User: The target is a methyltransferase: MGQQQIVQGDCLRVLKRMKAGTVDVVITSPPYNIGLGYLSYKDRRSEADYLDWMMDVASAVRRVMNPEGSFFLNIAGTSSEPWLPFELAVRLRDLFVLQNHISWVKSIAVGETSFGHFKPVNSGRYLNRNHEHLFHLTLKGDVPLKRLDAGVPFKDKSNIARRGHAQDRRCRGDTWFVPYETVRDRQQKFNHPGTFPVALPELCIRLHGQPAPVVLDPFMGTGTTLLAAARLQAHGIGIEVDPAYVAIARQRLKDQLED
The starting binder is a nanobody: QVQLVESGGGLVRTGGSLRLSCAASGSSLDMLRVKWYRQAPGLQREWIATIYIAGFTFYASSVEGRFTGSRENEETVYLYLNNLEPEDTAVYYCEVYDYDSAEYYWGQGTQVTVSS

Co-folded model of the target and the binder:
Amino acid sequence: MGQQQIVQGDCLRVLKRMKAGTVDVVITSPPYNIGLGYLSYKDRRSEADYLDWMMDVASAVRRVMNPEGSFFLNIAGTSSEPWLPFELAVRLRDLFVLQNHISWVKSIAVGETSFGHFKPVNSGRYLNRNHEHLFHLTLKGDVPLKRLDAGVPFKDKSNIARRGHAQDRRCRGDTWFVPYETVRDRQQKFNHPGTFPVALPELCIRLHGQPAPVVLDPFMGTGTTLLAAARLQAHGIGIEVDPAYVAIARQRLKDQLED
Amino acid sequence: QVQLVESGGGLVRTGGSLRLSCAASGSSLDMLRVKWYRQAPGLQREWIATIYIAGFTFYASSVEGRFTGSRENEETVYLYLNNLEPEDTAVYYCEVYDYDSAEYYWGQGTQVTVSS
Repeated sequence: MGQQQIVQGDCLRVLKRMKAGTVDVVITSPPYNIGLGYLSYKDRRSEADYLDWMMDVASAVRRVMNPEGSFFLNIAGTSSEPWLPFELAVRLRDLFVLQNHISWVKSIAVGETSFGHFKPVNSGRYLNRNHEHLFHLTLKGDVPLKRLDAGVPFKDKSNIARRGHAQDRRCRGDTWFVPYETVRDRQQKFNHPGTFPVALPELCIRLHGQPAPVVLDPFMGTGTTLLAAARLQAHGIGIEVDPAYVAIARQRLKDQLED
Repeated sequence: QVQLVESGGGLVRTGGSLRLSCAASGSSLDMLRVKWYRQAPGLQREWIATIYIAGFTFYASSVEGRFTGSRENEETVYLYLNNLEPEDTAVYYCEVYDYDSAEYYWGQGTQVTVSS
């Protein structure tokens, strides 16, 4: 049974104290507002400071990662900071190889049919933001994956036997449709900023495919990565500085165990 | 407050080597990000290396392969300068960013002079 550990503290300080090479999977969505009030401005110095901070975080993550580990980094740009994920990705090539670039799609229209929740954008200049980046970063760029464990069933079942497959699974590809659950369906005290659906980290853990992995989220927020780790019999470590989010994460883990 | 002392500069012949150091006076560099810059006479400061708190180091293309930065202990960051050429003549500075104070600090600099 996987153990879930919550560490309240600054991620750089906590990561510094962790033993090198002990984490198998890292899954996180870093904050844009880290207590430096000027990070919300379009000041070039402000952006450079954030990128340097993320490079410190990424280098600390690299130190604690198993050499065959996977780092799944979720990030998106905004209309005011559209270059940020790309600038970060270019800098990260100094620490990692981008083994897979996954598009996390939150909603999509296919022909006349819509899937997922479309939030209106009242703008004549900008599109709805229907996807985010999920960078799959590794030290060597060649970590073996369990692609079928994160896969999907065949649409035409006759292809299983005709094509010589052993099971009803195929690779999901690099475009993952993982929508948010609607607020109306749940009494959602856990619908806080930075919460991705639990299915997203579950897919990351399955794709990496190591049994009973150590999973780290250095910016765990309300602990969704730890919920996913617990469901998949993985050992979770979540780091969070805000005691209110820590309290929510502990309660969410407790509630899941009672299920 | 962080106080920085750079040292290890000097006069060296073309092809020679030096080891620069950046030390915090009465403080640990353990949680400080360190950057090296240099400034040749009459020119603007040039970024040459960044040493992140986990010890990974990145270089400007002008020095990559010749210079090596390292964080060898909690008190000192080094910059090893190899295969020096006259165009490497400059004052070398370390800059730190302190996450606790949210401020940048600079040292006084150390002179490197490379003769033919």
How does it sit on the target?

Advisor: All structures and binding effects here are computed predictions, not measurements. Numbering runs sequentially along each chain, with no antibody scheme.

The binder lies against a largely helical surface. In CDR1, R33 and K35 form salt bridges with the target's D56 and D52, while D30 pairs with its K16. CDR2 covers the target's M55, D56, S59 and L95. In CDR3, Y99 rests against the target's L12, W53 and D56, D100 pairs with its R13, and Y104 hydrogen-bonds to its D49.

User: Would mutating the binder's I to H at position 53 disrupt binding?

Advisor: Yes, predicted binding is badly disrupted. I53, in CDR2, packs against the target's D56 and hydrogen-bonds to it through the backbone. With histidine, no reliable bound arrangement emerges. A polar ring may fit poorly where an aliphatic side chain sits.

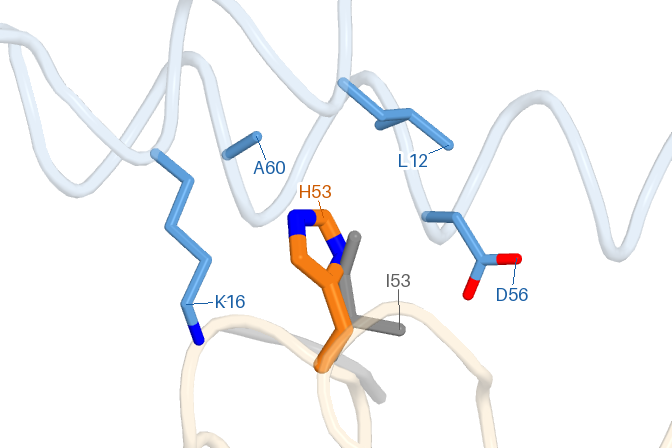
I to H at binder position 53 near the target's L12, K16 and D56, with the old side chain gray, the new one orange and target residues blue. Each close-up shows one of several predicted models, with close polar atoms joined by dashes; some don't hold up in repeat predictions, and the text doesn't count them.

User: Tell me what Y to F at position 99 does to affinity.

Advisor: It lowers predicted affinity sharply. Besides packing, Y99 hydrogen-bonds to the target's D56. Phenylalanine keeps the ring but lacks the hydroxyl, and the binder finds no convincing placement, which suggests that this hydrogen bond is an anchor.

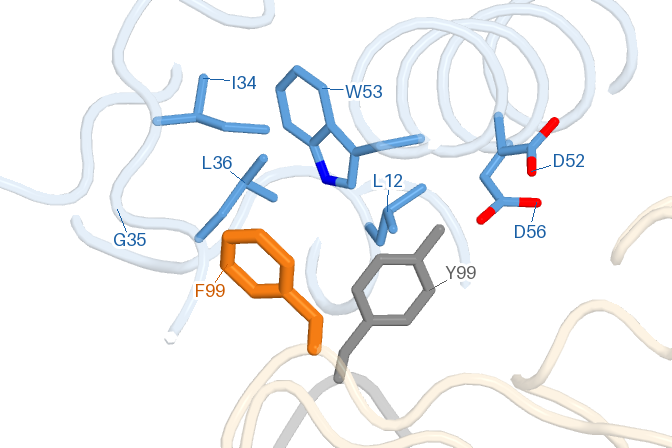
Y to F at binder position 99, with the target's L12, W53 and D56.

User: Does Y to A at position 52 strengthen the binder's hold?

Advisor: No, predicted binding gets much weaker. The binder's Y52, in CDR2, hydrogen-bonds to the target's D52 and lies against M55 and D56. Alanine offers neither the reach nor a polar group, and no dependable complex results. The starting design remains the working design.

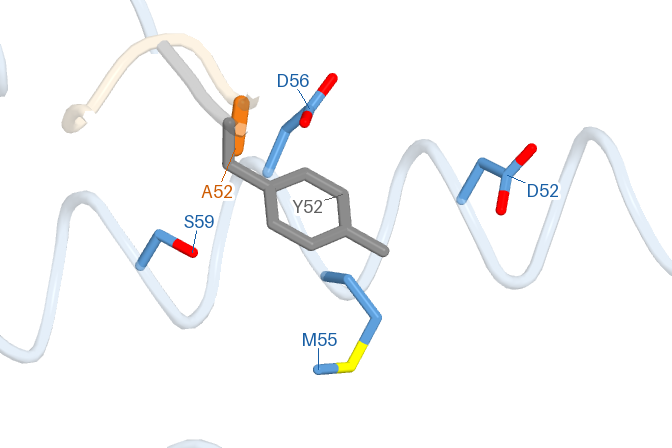
Y to A at binder position 52, with the target's D52, M55 and D56.

User: What is the impact of Y to N at position 52 on binding strength?

Advisor: Predicted binding strength increases. Asparagine gives up tyrosine's contacts and hydrogen-bonds to the target's S59 instead. The binder's I53 loses its backbone bond to D56, but the target's K16 gains a backbone hydrogen bond from D30 and a salt bridge from framework residue E74. A compact polar side chain may let the binder settle differently while still holding on. This candidate becomes the working design.

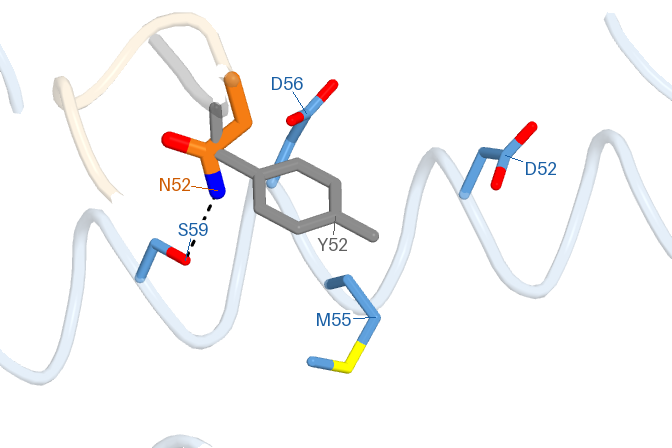
Y to N at binder position 52, with the target's D52, D56 and S59.

User: Does I to L at position 53 weaken the interaction?

Advisor: No, the modelled interaction tightens. In the working design, I53 touches the target's L12 and D56. Leucine touches only D56, while the binder's R33 gains a salt bridge with the target's D52. Moving the side chain's branch point may help that pair form. The working design now carries N52 and L53.

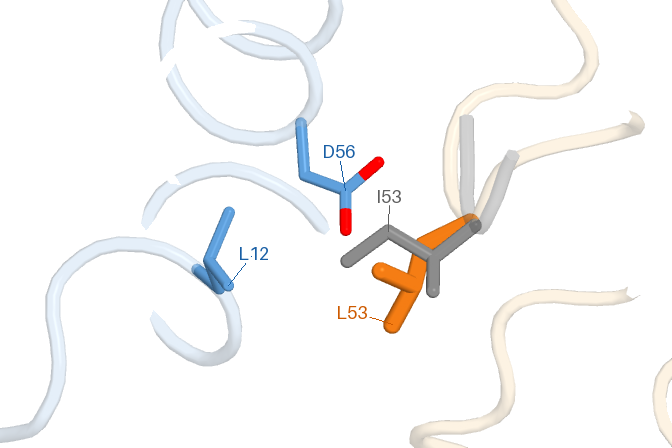
I to L at binder position 53, with the target's L12 and D56.

User: Would L to Y at position 32 disrupt binding?

Advisor: Yes, predicted binding suffers greatly. Neither residue at this CDR1 position makes lasting contact with the target. The binder's R33 gains packing against D56, but Y99 loses its own, and D30 loses the salt bridge to the target's R13 that it has in the working design. The larger ring may distort the loop.

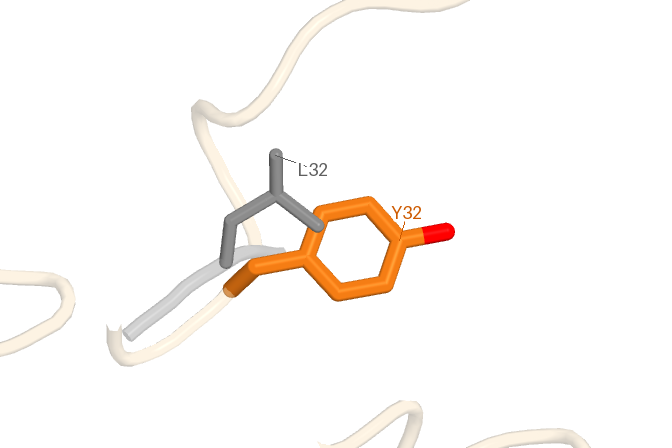
L to Y at binder position 32, with no target residue near enough to draw.

User: Tell me what R to K at position 33 does to affinity.

Advisor: It lowers computed affinity steeply. Lysine keeps both salt bridges, to the target's D52 and D56, but packs against D56 instead of D52. The binder's L53 also loses its contact with D56, and Y104 its hydrogen bond to D49. Charge alone seems insufficient: arginine's broad, flat tip may set the geometry for the surrounding contacts.

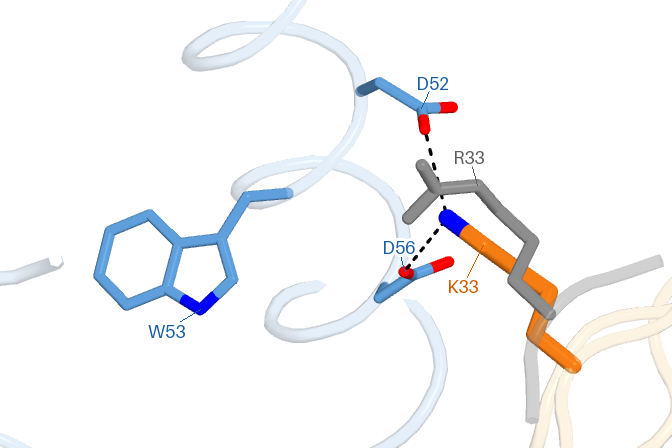
R to K at binder position 33, with the target's D52 and D56.

User: Does N to Y at position 52 strengthen the hold, now that L53 is present?

Advisor: No, predicted binding gets weaker. Tyrosine trades the bond to the target's S59 for one to D52 and packs against D52, M55 and D56, while the binder's L53 gains a backbone bond to D56. The richer contacts do not explain the decline, but asparagine is favored with either neighbor at 53 and stays.

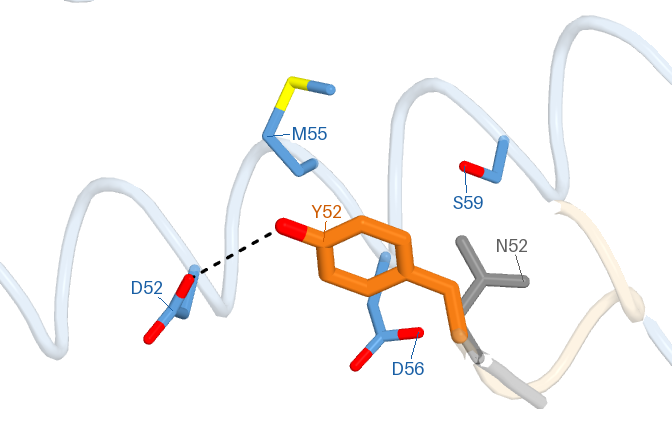
N to Y at binder position 52, with the target's D52, M55, D56 and S59.

User: How does Y to N at position 99 affect binding strength?

Advisor: Predicted binding strength decreases greatly. Asparagine keeps none of tyrosine's contacts with the target's L12, W53 and D56. The binder's D30 switches its salt bridge from R13 to K16, M31 meets K16, and E95 pairs with the target's R45, without making up the loss. Together with the phenylalanine result, this suggests the site needs both ring and hydroxyl.

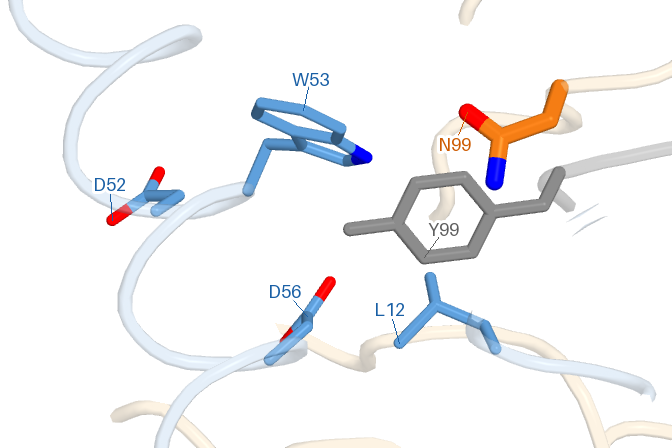
Y to N at binder position 99, with the target's L12, W53 and D56.

User: Does F to Y at position 56 weaken the interaction?

Advisor: No, the predicted interaction is essentially unaffected. Either ring at this CDR2 position lies against the target's S59, R62 and L95. Tyrosine adds a hydrogen bond to R62, perhaps worth little because water competes for it. The working design keeps F56.

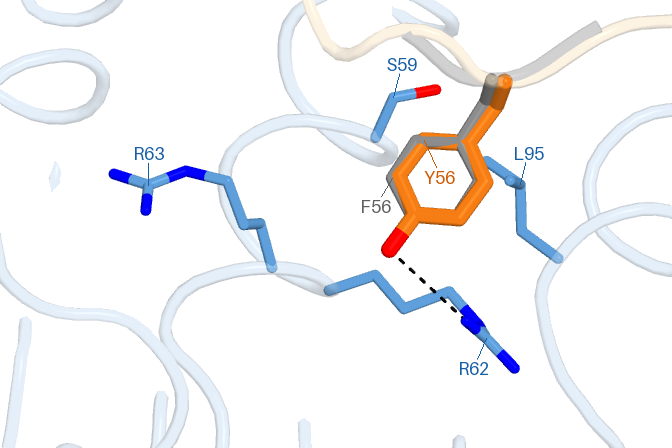
F to Y at binder position 56, with the target's S59, R62 and L95.

User: Would R to N at position 33 disrupt binding?

Advisor: Yes, severely, in the prediction. Short, neutral asparagine cannot replace arginine's salt bridges to the target's D52 and D56, and no trustworthy binding mode appears.

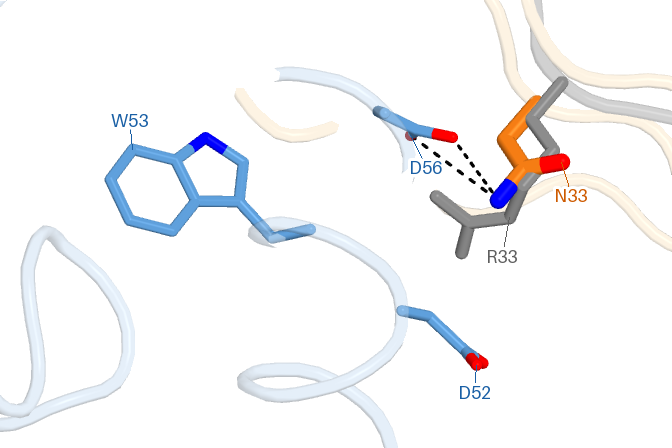
R to N at binder position 33, with the target's D52 and D56.

User: Tell me what R to W at position 33 does to affinity.

Advisor: It lowers expected affinity by a wide margin. Tryptophan forfeits both salt bridges and leans on the target's D49, which the binder's K35 now pairs with. N52 and L53 gain contacts with the target's D56, but A54, F56 and F58 lose theirs with S59, R62 and L95, respectively. The uncharged bulk appears to shift the binder.

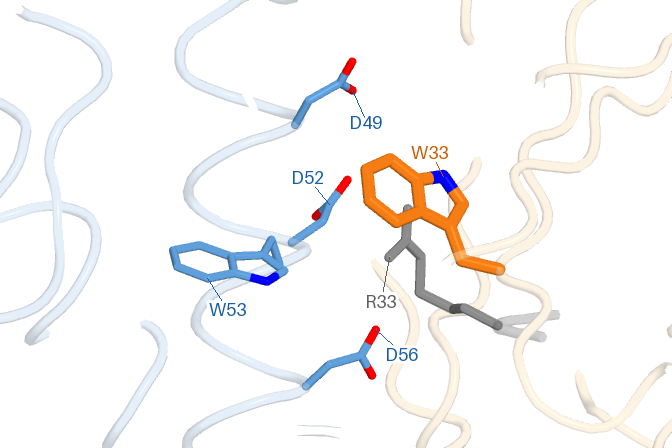
R to W at binder position 33, with the target's D49, D52 and D56.

User: Does N to W at position 52 strengthen the hold?

Advisor: No, predicted binding gets far weaker. The small amide that bonds to the target's S59 gives way to a double ring, and no credible complex forms. Tryptophan is probably too bulky here.

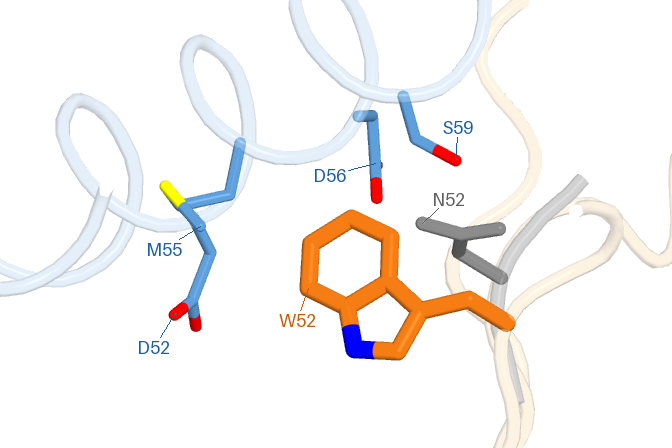
N to W at binder position 52, with the target's M55, D56 and S59.

User: What is the impact of Y to K at position 97?

Advisor: Predicted binding strength decreases. Y97, in CDR3, has no persistent target contact, whereas lysine puts a positive charge near the target's R45. Repulsion plausibly outweighs the contacts that the binder's N52 and L53 gain with D56. The working design keeps Y97.

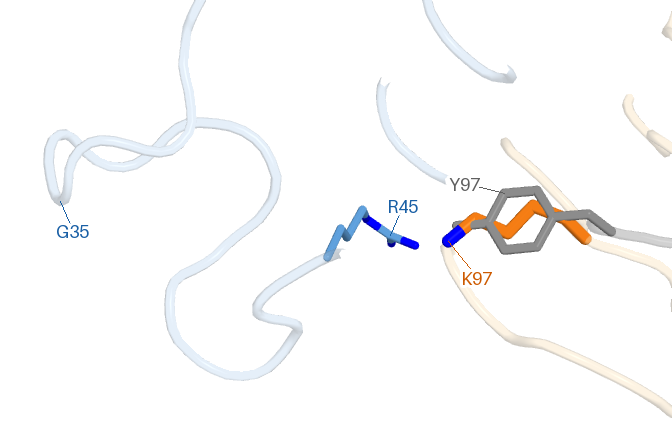
Y to K at binder position 97, with the target's G35 and R45.

User: Which design comes out best overall?

Advisor: The one with Y to N at position 52 and I to L at position 53. It is predicted to bind far better than the start, with a confidently modelled interface.

Its sequence is: QVQLVESGGGLVRTGGSLRLSCAASGSSLDMLRVKWYRQAPGLQREWIATINLAGFTFYASSVEGRFTGSRENEETVYLYLNNLEPEDTAVYYCEVYDYDSAEYYWGQGTQVTVSS

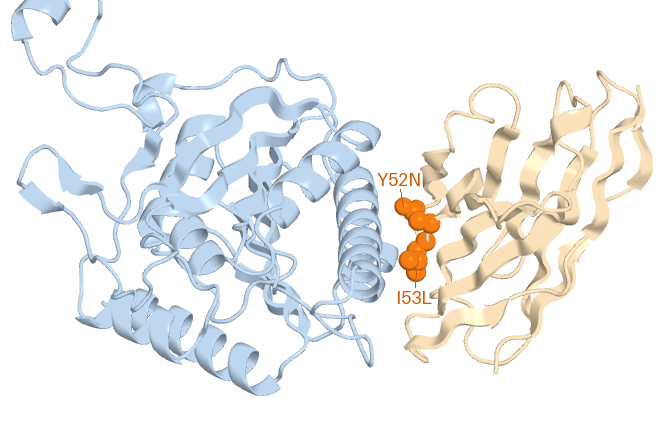
The whole final complex, with the target pale blue, the binder pale orange and the changed side chains as orange spheres.

User: What does this target want from a binder?

Advisor: The predictions favor arginine at binder position 33, bridging the target's D52 and D56, and tyrosine at 99, packing against L12 and W53 while hydrogen-bonding to D56. In CDR2 they favor a small polar asparagine at 52 to meet the target's S59, leucine at 53, and either phenylalanine or tyrosine at 56.

The binder's K35, F58, Y104 and acidic D30, E74 and D100 supply supporting contacts, though no mutation tests them. The predictions argue against replacing R33 or Y99 even conservatively, against alanine or large rings at 52, histidine at 53 and tyrosine at 32, and against a positive charge at 97 near the target's R45.